# Substitutions in a nanobody directed at a U2A'/phosphoprotein 32 family protein

The target was a metazoan U2A'/phosphoprotein 32 family A C-terminal domain-containing protein.

Target sequence: MARITEELIRRRSEHNNLEITTLEEISLHQQDIEKIEHLDKWCRNLKILYLQSNLIPKIENVGRLKYLEYLNLALNNITKVENLSGCESLQKLDFTVNFIGDLLSVESLKVNEHLKEM

Starting nanobody, numbered sequentially along the chain: EVQLVESGGGLVQAGGSLRLSCAASGFTFGILKMTWYRQAPGKEREWVAAILSEGNIAYADSVKGRFTISRDNSKNTVYLQMNSLKPEDTAVYYCNVRLRLPSGRVDQYWGQGTQVTVSS

A model of the two together, with the target as the first chain:
Amino acid sequence: MARITEELIRRRSEHNNLEITTLEEISLHQQDIEKIEHLDKWCRNLKILYLQSNLIPKIENVGRLKYLEYLNLALNNITKVENLSGCESLQKLDFTVNFIGDLLSVESLKVNEHLKEM
Amino acid sequence: EVQLVESGGGLVQAGGSLRLSCAASGFTFGILKMTWYRQAPGKEREWVAAILSEGNIAYADSVKGRFTISRDNSKNTVYLQMNSLKPEDTAVYYCNVRLRLPSGRVDQYWGQGTQVTVSS
């Protein structure tokens, strides 16, 4: 089990010269991450976020990612689709192979006006 | 202790078939999800196919239509039937399970992997 840290983000930002504030794309897949955090504060310019194959139980702390276009949360432990209304640019969302038990929660995506793929 | 044992890997010609098995033991809880992953030399590990406890199944686009995941709950065993194999399918294949612990936390366990080599 692991948490997102500035060090982890910086190590995964080599394609951006280790600069995290201007980062538009990051892959944090398969890092044993247990919670989404800090990205909406430290990496506000993200357009593409790979978080697949982690241990994340809840979608949270992404609401300030205004430019986020693609979010991959496949193969996590998520039970409810929620907290995505602030991702105003979201076009593609992958939550395949999670534990969605509240299927009505998918209706919360109605407010994501640009969403084209799930 | 939770143990996962993969078997069924080997060398096969392109266009051929293999059937992988993953037998899980060492727990008193039901498996929530069983997933096959693979890792080719020099590449990052990627998911291939998954089956949830309620029976829902998903495949990665690269294998859809060629691979079939199934399970035998009486044996706590998941299978991966791999048909129409291509050299690009060459990888070590890993079984992954997720279990709910008594604490309510979901944790995961990995097998040691089985090599699949597809020759042209």

All structures and outcomes described here were predicted computationally, and none was verified by experiment.

## K33L

Replacing K33 in the nanobody's CDR1 with leucine was computed to be highly favorable. The lysine had lain against target V97 and F99 and formed hydrogen bonds to the backbone of N76 and V97. Leucine gave up those bonds but kept both nonpolar contacts, while binder Y37 gained a contact with target Q30. Removing a charge from this hydrophobic patch probably outweighed the lost bonds. The mutant became the parent sequence.

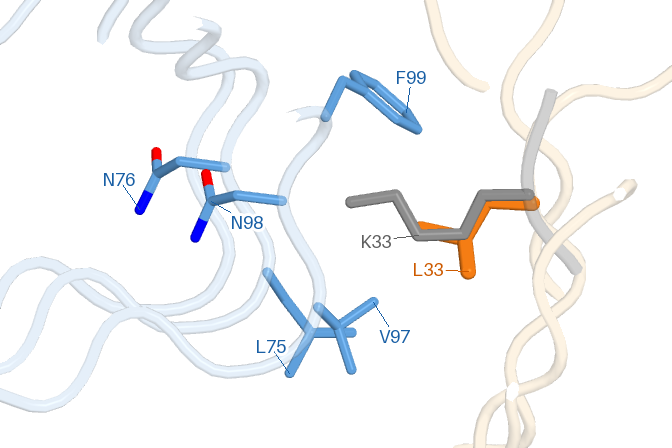
K33L beside target L75, N76, V97, N98 and F99, with the old side chain gray, the new one orange and target residues blue. In every panel, a dashed line is a polar contact in that particular model; only those that persist from model to model count as bonds in the text.

## A50S

The CDR2 mutant A50S was superior to its parent by the score. Serine rested against target V97 just as alanine had, and three contacts disappeared elsewhere: binder T35 with target L75, binder Y37 with target Q30, and the packing of binder E44 against target H29. These changes did not explain the gain. A50S joined K33L in the parent sequence.

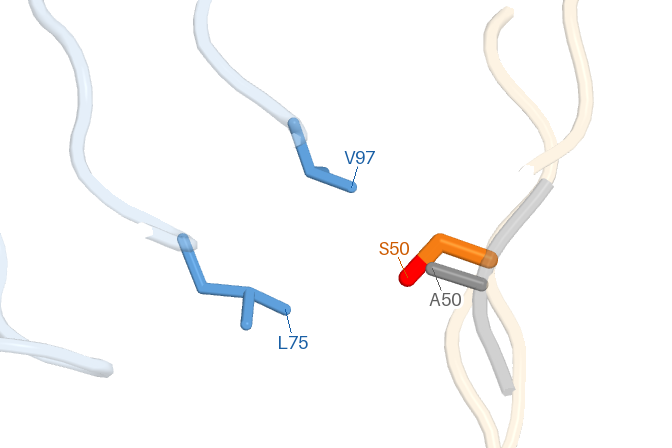
A50S with target L75 and V97.

## S50I

Isoleucine at the same position was far inferior by the score, and serine was retained. The larger side chain reached target L75 as well as V97, and the packing against target Q30 and H29 returned. However, binder L52 left target F99, and binder V106 lost its backbone hydrogen bond to target N77. The added bulk may have shifted the nanobody enough to disturb more valuable interactions.

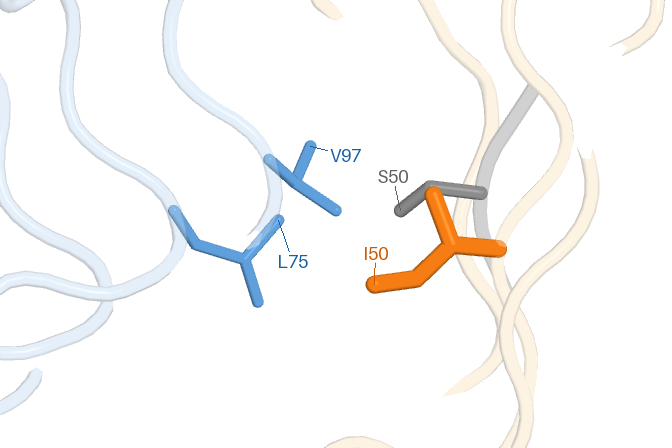
S50I with target L75 and V97.

## L52A

Shortening L52 in CDR2 to alanine was computed to be unfavorable. Leucine had met the side chain of target F99, whereas alanine made no consistent contact with the target. A methyl group was presumably too short to help cover the aromatic ring, and the substitution was not kept.

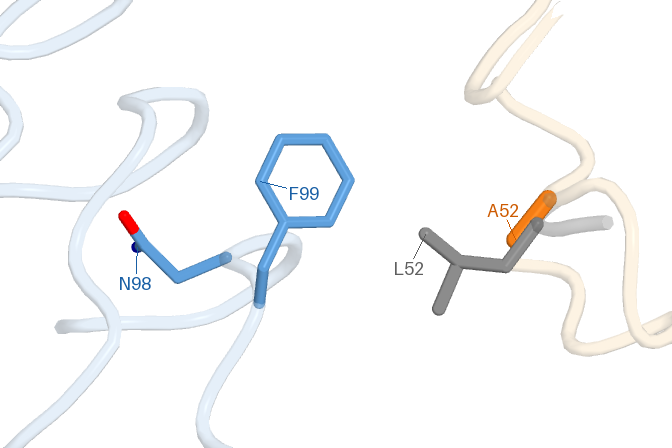
L52A near target N98 and F99.

## L52F

L52F was about level with the parent sequence by the score. Phenylalanine preserved the contact with target F99 and extended to V97 and N98, while binder W47 also gained a contact with target V97. The wider coverage brought no evident benefit, suggesting that reaching F99 was the main requirement here. Leucine stayed.

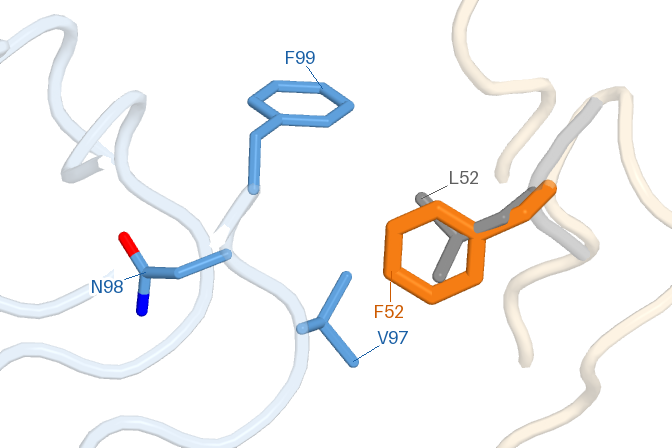
L52F near target V97, N98 and F99.

## T35Q

The CDR1 substitution T35Q was computed to be roughly neutral and was not adopted. In the parent sequence, threonine only grazed target L75. Glutamine brushed both L75 and V97, but its longer polar side chain established no substantial interaction with either.

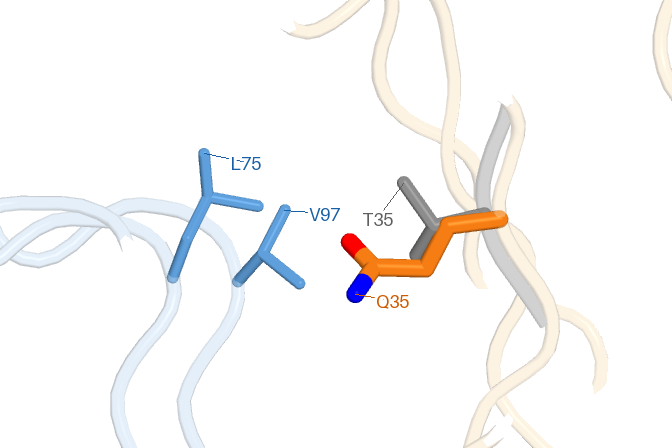
T35Q alongside target L75 and V97.

## R98S

Exchanging R98 in CDR3 for serine was computed to be strongly unfavorable. Arginine had formed hydrogen bonds to target N77 and to the backbone of target N54 and L75. The mutant could not be placed reliably on the target and was discarded. A guanidinium group can donate several hydrogen bonds at the end of a long side chain, an anchoring role that serine probably could not fill.

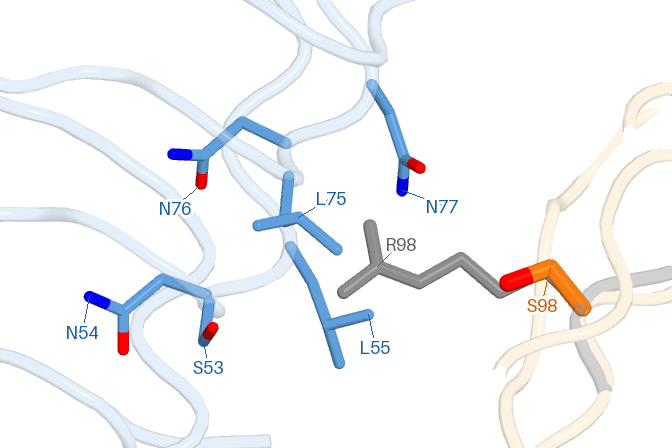
R98S laid onto the parent's pose, with target S53, N54, L55, L75, N76 and N77.

## V106I

By the score, the CDR3 mutant V106I was comparable to the parent sequence. Both residues lay against target N77 and bonded to it through their backbone, and isoleucine also reached target F99. A main-chain hydrogen bond can survive a conservative change of side chain, which may account for the tolerance. Valine was retained.

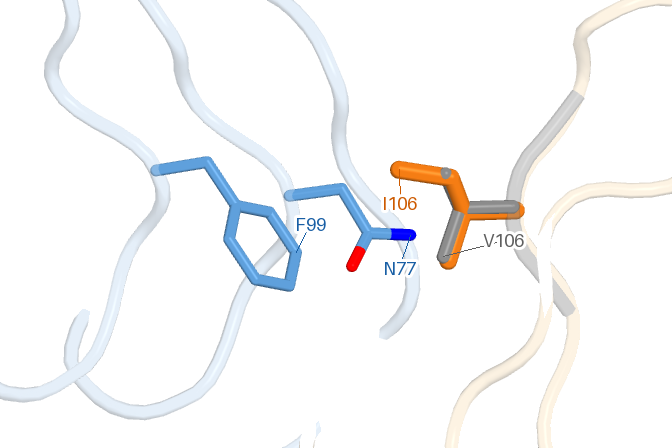
V106I beside target N77 and F99.

## Q108L

Q108L, also in CDR3, proved inferior by the score and was set aside. Glutamine had combined a hydrogen bond to target D32 with packing against target L55. Leucine preserved only the packing, and a new contact between binder R98 and target F99 did not compensate. The acidic D32 appeared to need a hydrogen-bond donor opposite it.

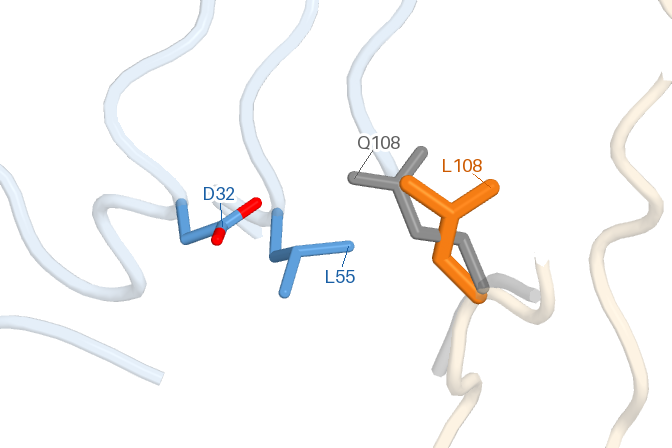
Q108L with target D32 and L55.

## L32D

Aspartate in place of L32 in CDR1 was computed to be highly unfavorable. Leucine had leaned on target F99, but aspartate found no stable partner. Binder R100 and V106 came into contact with F99 instead, while V106 lost its backbone hydrogen bond to target N77. Binder R105 also lost its contact with target M1 and its salt bridge to target E34. A carboxylate seemed poorly suited to this nonpolar site, with effects extending into CDR3, and the parent sequence stood.

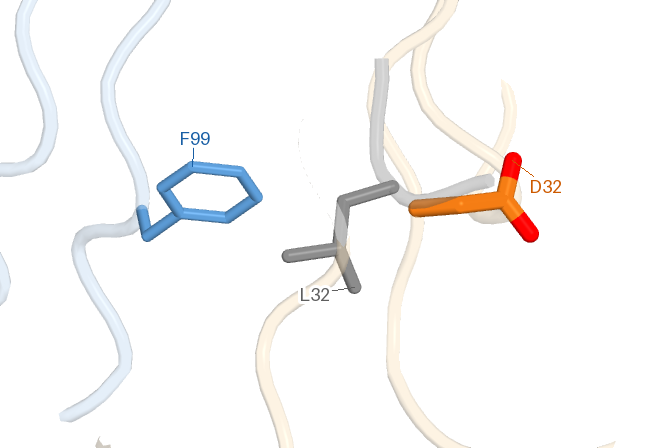
L32D near target F99.

## L32F

The L32F mutant was far inferior to the parent sequence by the score and was dropped. Whereas leucine had a defined contact with target F99, the phenylalanine mutant yielded no dependable binding geometry. Hydrophobic character alone was apparently insufficient. The rigid ring may have been too large, although no trustworthy contacts were available to show this.

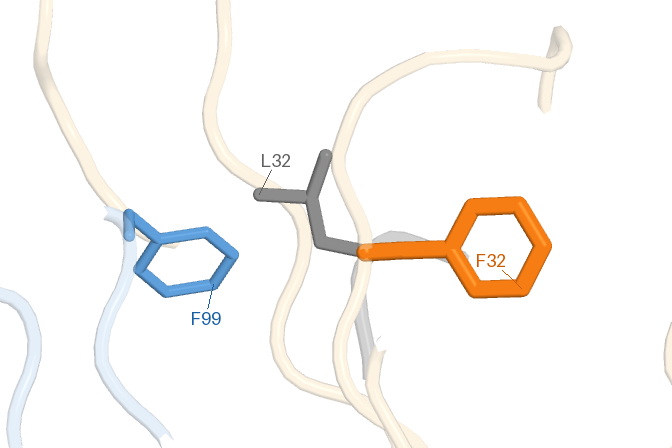
L32F near target F99.

## T35L

Leucine at binder position 35 was computed to be unfavorable, so threonine remained. Like threonine, it made only glancing contact with target L75. Elsewhere, binder W47 gained a contact with target V97 as binder S50 lost its own. The substitution may have disturbed the neighboring packing without adding a useful interaction itself.

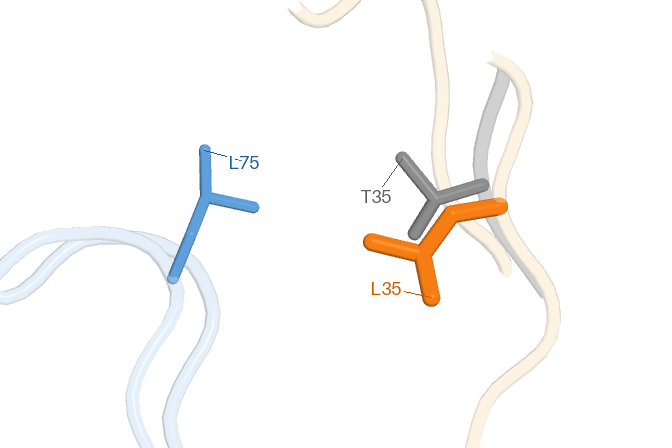
T35L alongside target L75.

## L32T

By the score, L32T was greatly inferior and was not carried forward. The mutant's position on the target was uncertain, so nothing could be identified as replacing the contact between leucine and target F99. Threonine is shorter, more polar and branched nearer the backbone, and any of these properties could have impaired the fit.

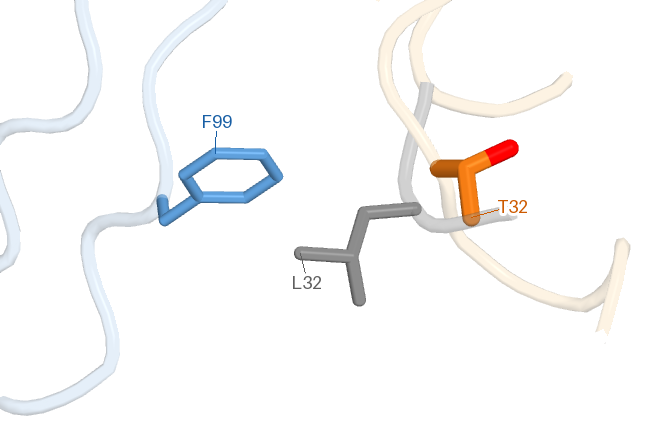
L32T with target F99.

## L33K

Restoring lysine at binder position 33, now in the presence of S50, was computed to be strongly unfavorable. Leucine had covered target V97 and F99, while the lysine mutant had no reliably modelled orientation. The result agreed with that of K33L and supported the inference that this patch preferred an uncharged, nonpolar partner. L33 was kept.

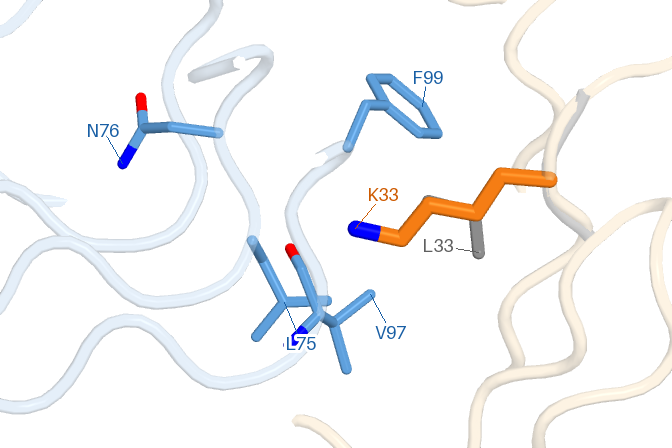
L33K superimposed on the parent's pose, with target L75, N76, V97 and F99.

## T35N

T35N left the score essentially unchanged, and the parent sequence was retained. Threonine had skimmed target L75, and asparagine made similarly marginal contact with L75 and V97. Taken with T35Q and T35L, this suggested that position 35 contributed little directly but accommodated neutral polar residues better than leucine.

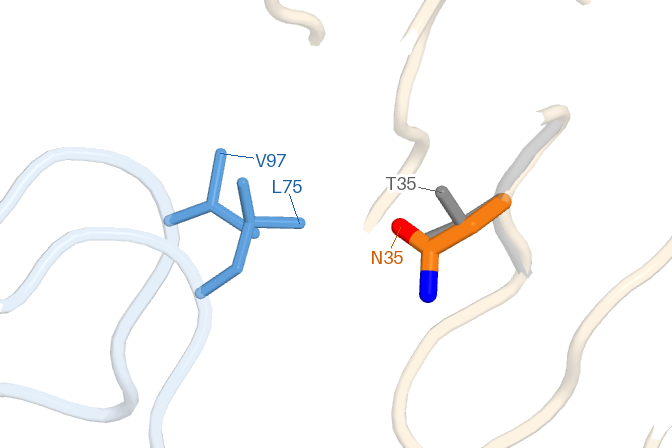
T35N alongside target L75 and V97.

## A58D

The CDR2 substitution A58D was computed to be very unfavorable and was rejected. Alanine had only lightly touched target T96 and V97, yet with aspartate the complex could no longer be modelled with confidence. A larger, charged group may have lacked room or access to water there. Slight contact thus did not mean that a position was free to vary.

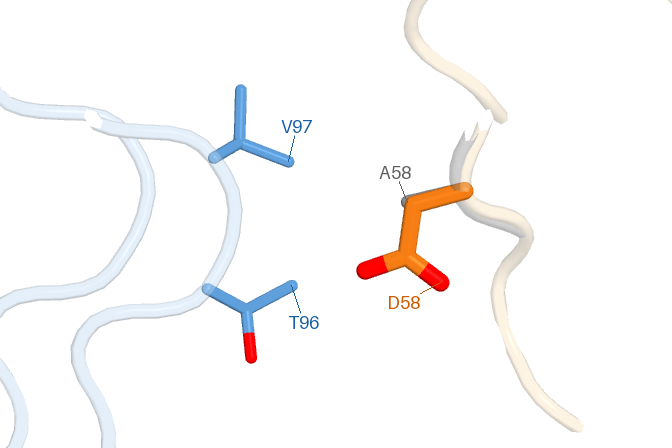
A58D laid onto the parent's pose, with target T96 and V97.

## L32I

Changing binder L32 to its isomer isoleucine gave a mutant that was inferior by the score. Contact with target F99 survived, but the backbone hydrogen bond from binder V106 to target N77 did not. Moving the branch point toward the main chain may have altered how the loops sat on the target. Leucine remained in place.

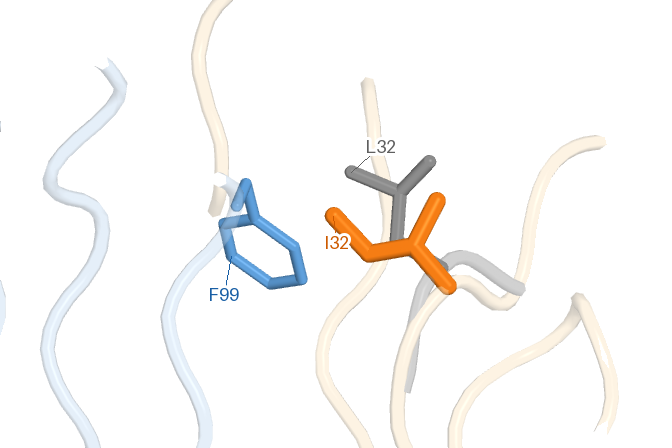
L32I beside target F99.

## S50G

Removing the side chain of binder S50 was computed to be unfavorable, and serine was kept. Glycine did not maintain the contact that serine had made with target V97. Together with the alanine and isoleucine results, this pointed to a site for a small side chain, although the contacts still did not explain the advantage of serine over alanine.

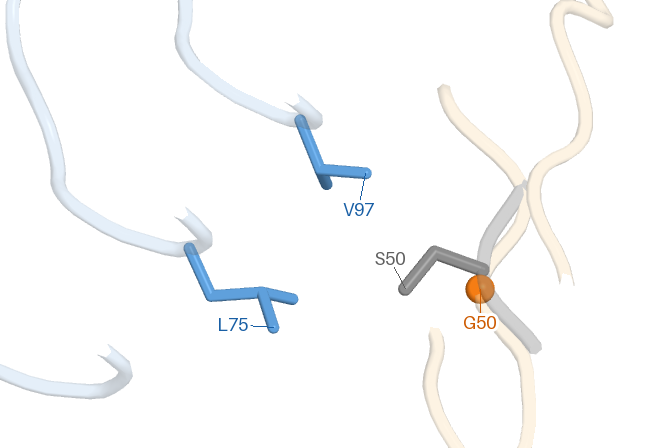
S50G with target L75 and V97.

## L32N

Asparagine at binder position 32 was far inferior to leucine by the score and was not adopted. The parent's defined contact with target F99 gave way to an uncertain placement of the nanobody. Asparagine roughly resembles leucine in shape and carries no charge, so its polarity was a likely cause.

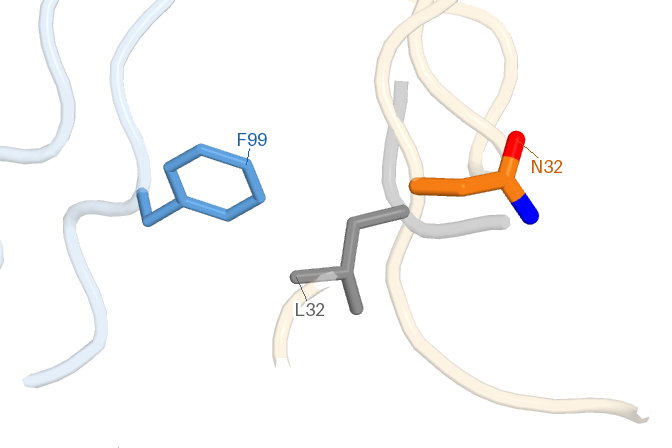
L32N beside target F99.

## The final design

The best design overall was K33L/A50S. It was far superior to the starting nanobody by the score, and its interface was predicted with confidence.

Final sequence: EVQLVESGGGLVQAGGSLRLSCAASGFTFGILLMTWYRQAPGKEREWVASILSEGNIAYADSVKGRFTISRDNSKNTVYLQMNSLKPEDTAVYYCNVRLRLPSGRVDQYWGQGTQVTVSS

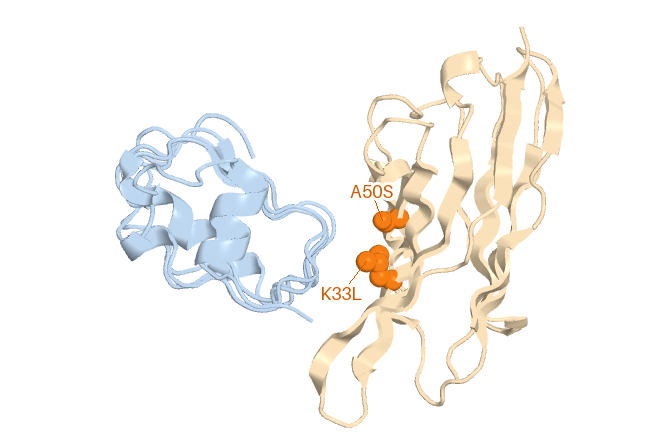
The final complex, with the target pale blue, the binder pale orange and the side chains introduced by K33L/A50S as orange spheres.

## What the predictions favored

The predictions favored nonpolar coverage of target V97 and F99, supplied by binder L32, L33 and L52. Position 32 was especially selective: isoleucine was inferior to leucine, and the aromatic, polar and acidic replacements were far inferior. Position 33 strongly preferred leucine to lysine, while position 52 accepted leucine or phenylalanine, both long enough to reach F99. Opposite target V97, position 50 did best with serine, ahead of alanine, glycine and the bulky isoleucine.

The polar part of the site favored hydrogen-bond donors in CDR3: R98 for target N54, L75 and N77, and Q108 for target D32. Either valine or isoleucine at binder position 106 preserved the backbone bond to target N77. In the final model, binder R105 formed a salt bridge with target E34, and framework residues Y37, E44 and R45 bonded to target S53, H29 and Q30, respectively. Binder W47 lay against target L75. None of these five binder positions was varied, so their importance remained untested.

The changes to avoid were charge at binder positions 32, 33 and 58, bulk at 50, leucine at 35, truncation at 50 or 52, and loss of the donors at 98 and 108. Extra contacts at 52 and 106 brought no computed gain. The predictions instead appeared to favor side chains whose size and polarity matched the local surface and left the CDR3 hydrogen bonds intact.